Client: My target is a PD-(D/E)XK nuclease family protein from Burkholderiales: MHAVDKTAVIAQLQAFFEWLQQRWPGSTIRVEVPVEANRPDGARLRGRIDMLLDTPDGWVLLDYKSHPGGSRHDDALAREHGPQLSAYARAIEQCTGRAVKERWLYLPVSGRALQLQSAA

My starting design is a 63-residue minibinder: MSEELKRFFERAKRMSMSEMLREARRLAEKYDGEELAEFYFELTKFAARQLAYKAGNPGELRQ

Where does it sit?

Consultant: Binder helix 2 lies against the target helix bearing Lys6 and Ile10. Helix 3 covers the target's Leu13, Phe17, Tyr64 and Pro108, and reaches the strand bearing Val31 and Glu32. All structures and binding effects here are computed estimates, not measurements.

Client: Is binding worse or better with E34R, L43D and T44K?

Consultant: Far worse, by prediction, with no reliable pose. Binder position 34 has no steady contact, but Leu43 and Thr44 both pack against target Leu13, so burying charges there is a plausible cause.

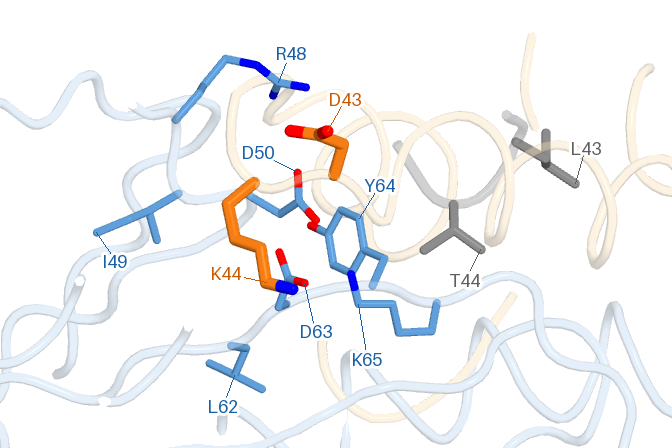
T44K and L43D laid onto the earlier pose near target Asp63, Tyr64 and Lys65, with old side chains gray, new ones orange and target residues blue. In every panel, a dashed line is a polar contact in that particular model; the text follows the consensus of the predictions, so the two can differ.

Client: How do F41L, A48E and A52V affect recognition?

Consultant: Predicted recognition suffers badly, and no convincing pose emerges. The binder loses the Phe41 ring that rests on target Tyr64 and Pro108, and gains a charge where Ala48 meets target Phe17. Val52 may also crowd target Ile29 and Val31.

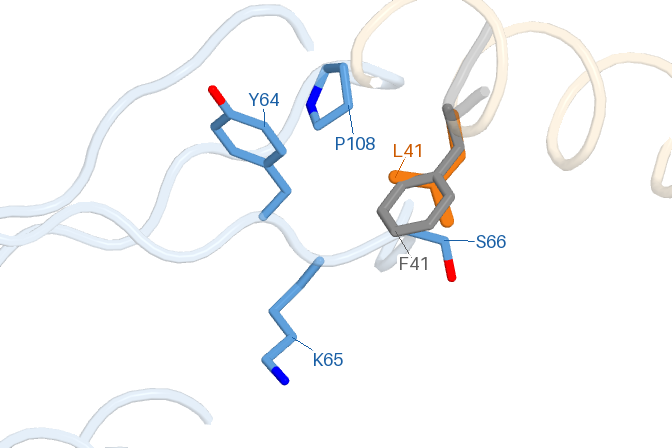
F41L with target Tyr64, Lys65, Ser66 and Pro108.

Client: Do R25Q and Y40K compromise recognition?

Consultant: No, predicted recognition improves greatly, making this the current lead. The pose shifts. Binder Tyr40's hydrogen bond to the target's Lys6 backbone gives way to Lys40 bonds with target Gln12 and the Val109 backbone, while Gln25 only grazes target Ile10. Lysine's long chain and polar tip seem to suit this spot, though either mutation could contribute.

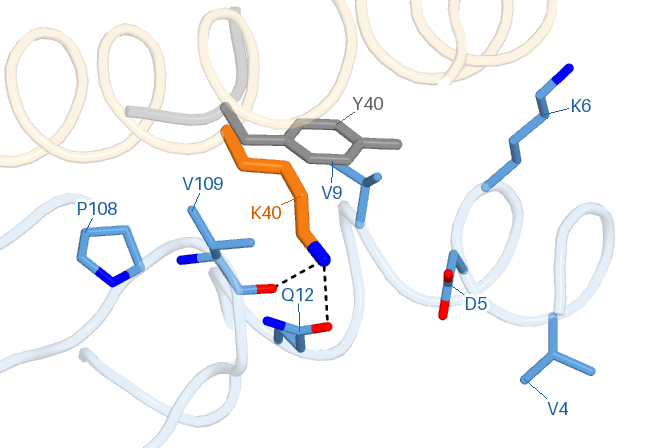
Y40K with target Lys6, Val9, Gln12 and Val109.

Client: Are K40L, F41Y and A48P favourable for binding?

Consultant: No, strongly unfavourable in the prediction, which finds no dependable pose. Binder Leu40 cannot make lysine's side-chain hydrogen bonds, Tyr41 adds a hydroxyl to a packed ring, and Pro48 probably disrupts helix 3.

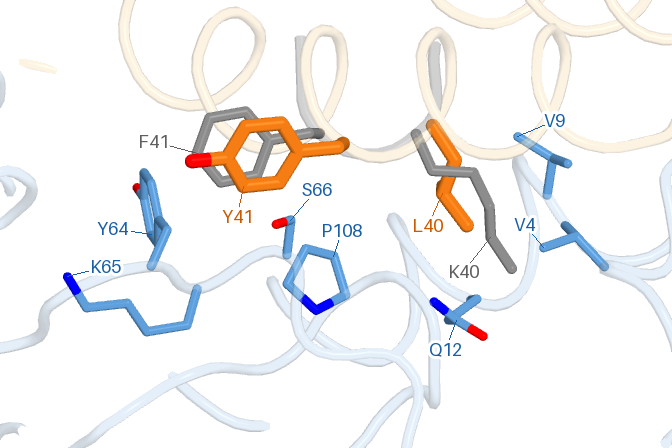
F41Y and K40L with target Val9, Gln12, Tyr64 and Pro108.

Client: Is binding better or worse with T44Y, P58W and G59W?

Consultant: Predicted binding is worse. Binder Tyr44 gains hydrogen bonds to target Tyr106 and the Gln12 and Leu13 backbones, but loses threonine's packing on target Tyr64. Neither tryptophan finds a steady contact. The ring may be too large for position 44.

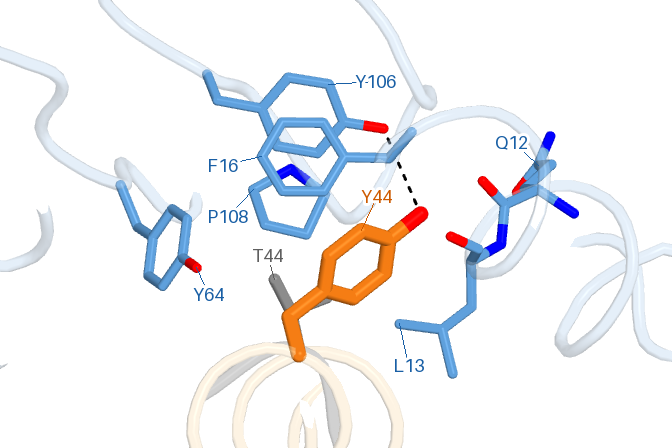
T44Y with target Leu13, Phe16, Tyr64 and Tyr106.

Client: What does G59N do to recognition?

Consultant: Predicted recognition improves, and this becomes the current lead. Binder Gly59 only brushes the target around Arg30, and Asn59 holds no steady contact, so the contacts don't explain the gain.

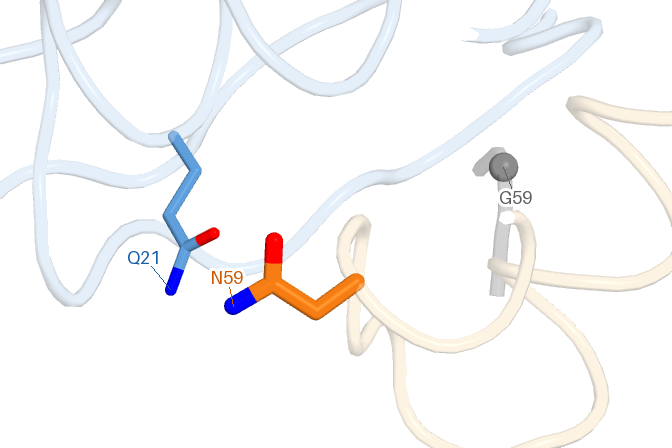
G59N near target Gln21, with the old binder laid onto the new pose.

Client: Do Y31F, K40E and A47L compromise recognition?

Consultant: Yes, severely, according to the prediction. Binder positions 31 and 47 keep their contacts. Glu40 still bonds to target Gln12 but loses the Val109 backbone, perhaps because a carboxylate cannot donate a hydrogen bond to a carbonyl.

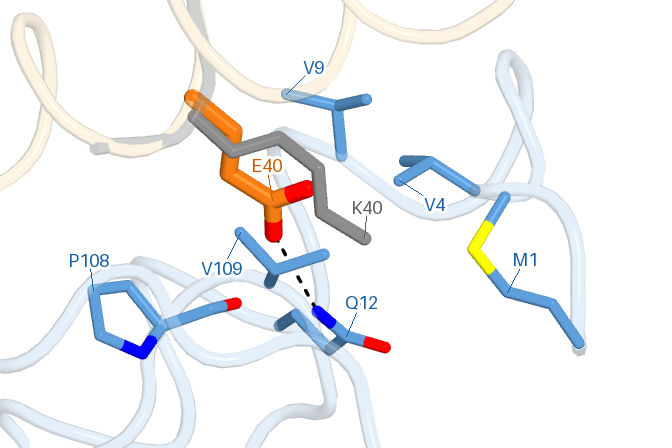
K40E with target Val9, Gln12, Pro108 and Val109.

Client: Are A24M, K45V and R62T favourable?

Consultant: They are predicted to be neutral, so the current lead stays. Binder Met24 adds packing on target Ile10, Val45 keeps lysine's contact with target Tyr64, and Thr62 gives up a salt bridge to target Glu18. Gains and losses may cancel.

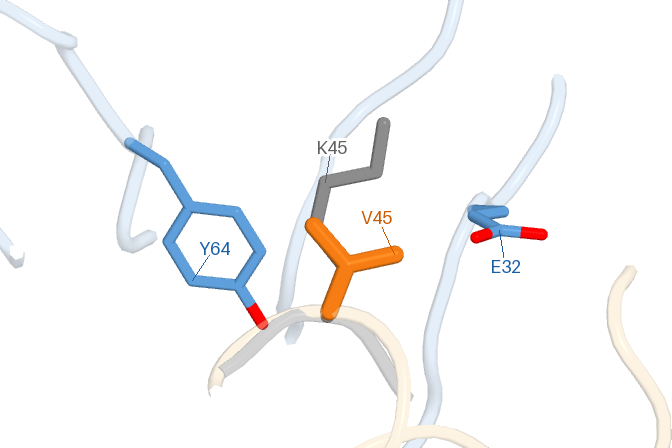
K45V with target Glu32 and Tyr64.

Client: Is binding worse or better with K40G, G56M and P58S?

Consultant: Much worse, as modelled. Binder Gly40 loses both of lysine's hydrogen bonds and most of its packing. Ser58 drops proline's contacts with target Phe17 and Gln21, and Met56 finds no steady partner to compensate.

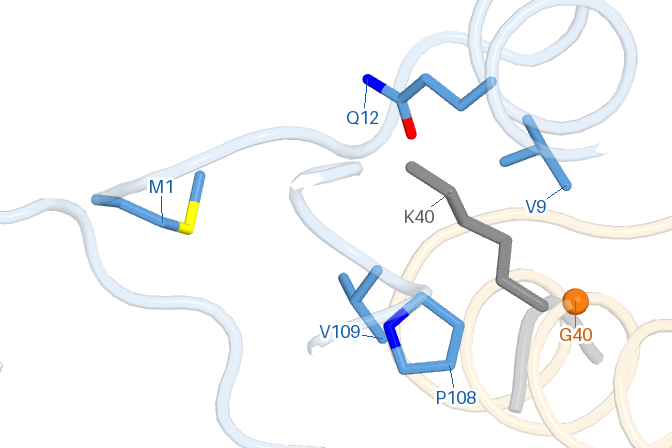
K40G with target Val9, Gln12, Pro108 and Val109.

Client: How do K40Q, A48I and R62K affect recognition?

Consultant: Predicted recognition suffers. Binder Gln40 keeps the bond to target Gln12 but trades the Val109 backbone for Pro108's, and Lys62 loses the salt bridge to target Glu18. Ile48 reaches more target residues, including Phe16 and Tyr64, just as binder Thr44 loses those two, which suggests crowding.

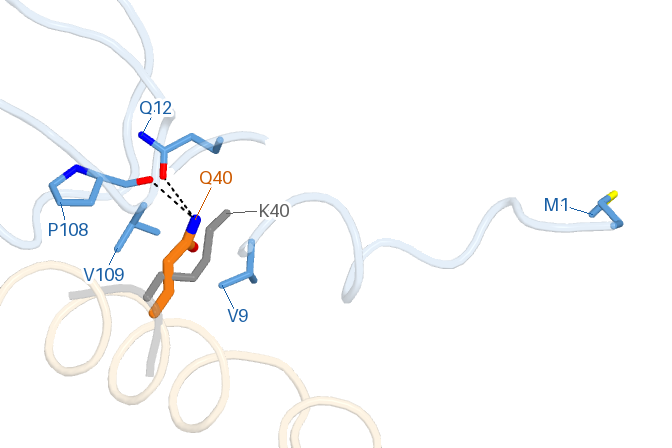
K40Q with target Val9, Gln12, Pro108 and Val109.

Client: Do L36K, K40F and R62N compromise recognition?

Consultant: Yes, the predicted loss is large. Binder Lys36 and Phe40 both pack on target Val4, but the ring cannot replace lysine's hydrogen bonds. Asn62 loses the salt bridge to target Glu18, and binder Thr44 again leaves target Tyr64.

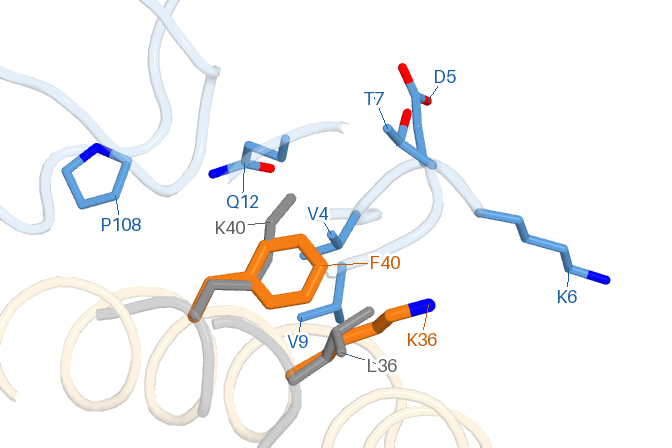
K40F and L36K with target Val4, Lys6, Val9 and Gln12.

Client: Are L21Y, K45R and L51K favourable?

Consultant: Yes, they are predicted to be favourable, and this variant becomes the current lead. Binder Tyr21 extends leucine's packing from target Ile10 to Gln14. Arg45 stays on target Tyr64 and adds a salt bridge to Glu32, while Lys51 retains target Phe17. Either addition could help.

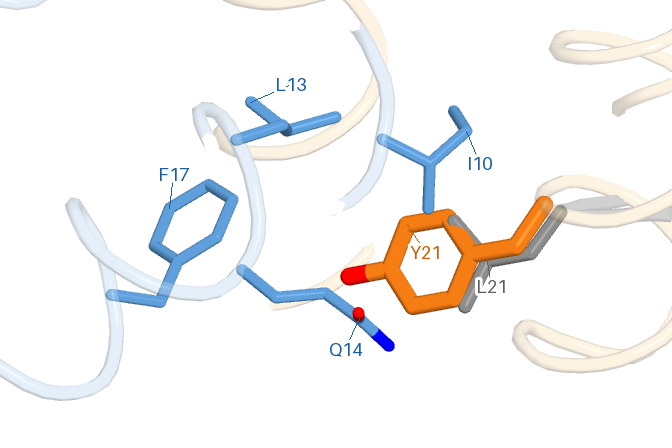
L21Y with target Ile10, Leu13, Gln14 and Phe17.

Client: Is binding better or worse with Y21F, A47G and N59D?

Consultant: Worse, by prediction. Binder Phe21 keeps tyrosine's contacts, and position 59 remains peripheral. The likelier cause is Gly47, which loses alanine's packing on target Leu13, scarcely reaches Phe17 and may loosen helix 3.

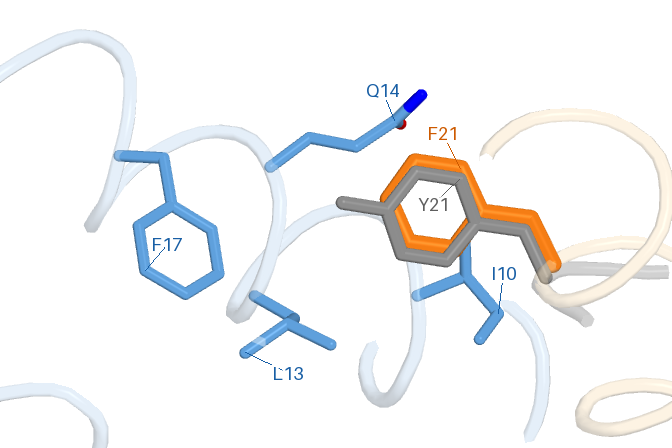
Y21F with target Ile10, Leu13, Gln14 and Phe17.

Client: What do Y21W, F41L and P58D do to recognition?

Consultant: Predicted recognition suffers greatly. Binder Trp21 adds target Leu13, and Asp58 loses only a glancing contact. Leu41, however, keeps just target Tyr64, giving up Lys65, Ser66 and Pro108. Both variants containing F41L fare badly, suggesting that the ring matters.

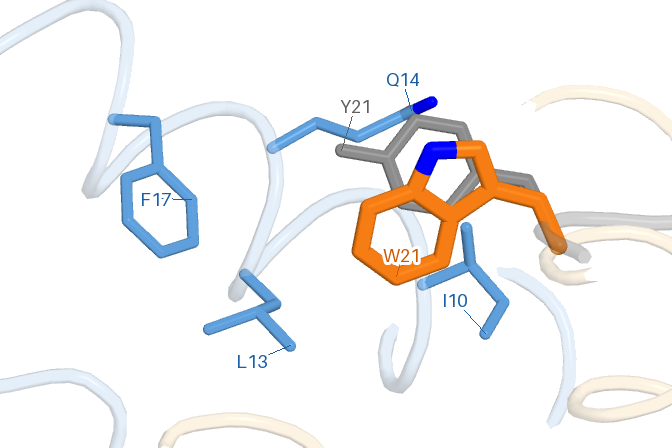
Y21W with target Ile10, Leu13, Gln14 and Phe17.

Client: Do A24G, Q25I and T44V compromise recognition?

Consultant: Yes, predicted recognition declines. Binder Val44 keeps all of threonine's packing partners, but Gly24 loses a light touch on target Ile10, and Ile25 loses glutamine's bond to the target's Lys6 backbone. Binder Lys40 also lets go of target Gln12, so lost hydrogen bonds may be responsible.

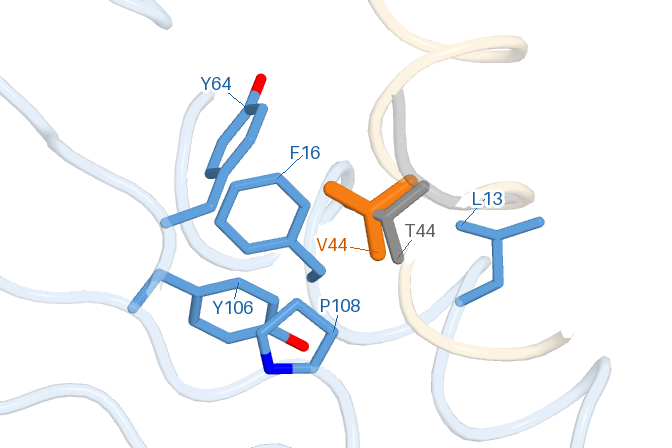
T44V with target Leu13, Phe16, Tyr64, Tyr106 and Pro108.

Client: Are L5M, A12G and E60T favourable?

Consultant: Yes, the prediction is favourable, making this the current lead. Binder positions 5 and 12, in helix 1, have no steady target contact. Thr60 keeps glutamate's backbone bond to target Arg30, where binder Pro58 now packs. These small contact changes don't clearly explain the gain.

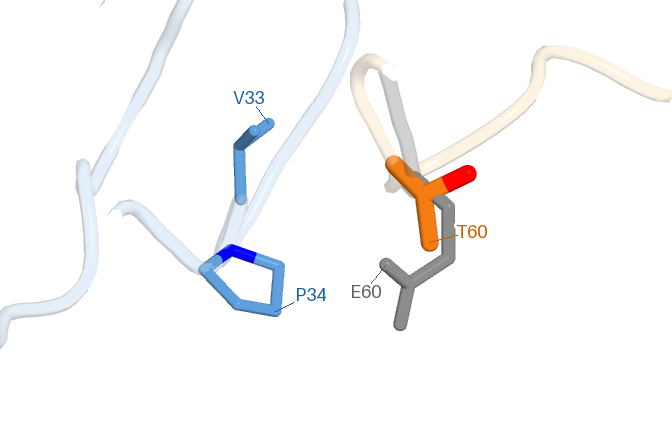
E60T with target Val33 and Pro34.

Client: Is binding worse or better with A37W, K40V and A48V?

Consultant: Neither; predicted binding is about the same, and the current lead stays. Binder Val40 loses lysine's hydrogen bonds, but Trp37 extends from target Val109 to Ala3 and Pro68, and Val48 adds target Met51. The extra packing may compensate, so Lys40 appears replaceable in this setting.

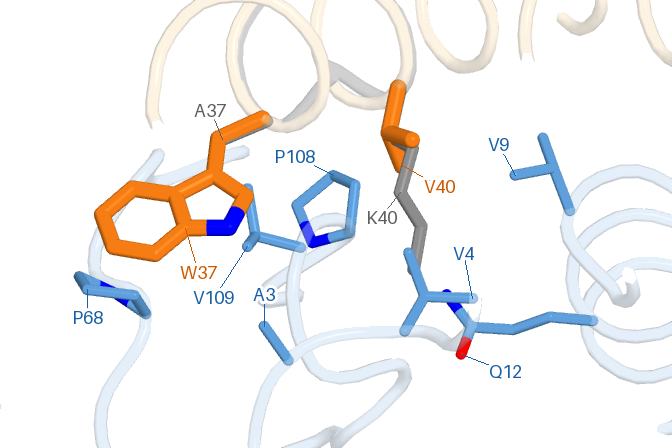
K40V and A37W with target Ala3, Val9, Gln12, Pro68 and Val109.

Client: Which design is best overall?

Consultant: The one carrying R25Q, Y40K, G59N, L21Y, K45R, L51K, L5M, A12G and E60T. It has a confidently modelled interface and is predicted to bind far better than the start: MSEEMKRFFERGKRMSMSEMYREAQRLAEKYDGEELAEFKFELTRFAARQKAYKAGNPNTLRQ

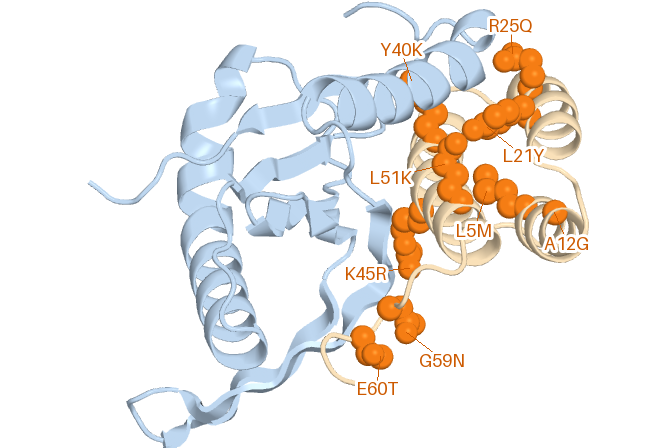
The final complex, with the target pale blue, the binder pale orange and changed side chains as orange spheres.

Client: What does this target want from a binder?

Consultant: The predictions favour a closely fitted helix 3. Binder Phe41 covers target Tyr64 through Ser66 and Pro108, while Leu43 and small residues at 44, 47 and 48 fit the hydrophobic patch around target Leu13, Phe16 and Phe17. At binder position 40 they favour lysine, bonding to target Gln12 and the Val109 backbone; of its replacements, only valine, alongside Trp37 and Val48, holds level.

Around that core, they favour binder Tyr21 on target Ile10 and Gln14, and a polar Gln25 reaching the target's Lys6 backbone. Binder Arg49 pairs with target Glu32, and the binder's tail follows target Ile29 and Arg30.

They disfavour variants with charges at binder positions 43, 44 or 48, a large ring at 44, proline at 48, glycine at 40 or 47, or a replaced Phe41. Since those mutations come in groups, each individual preference remains an inference.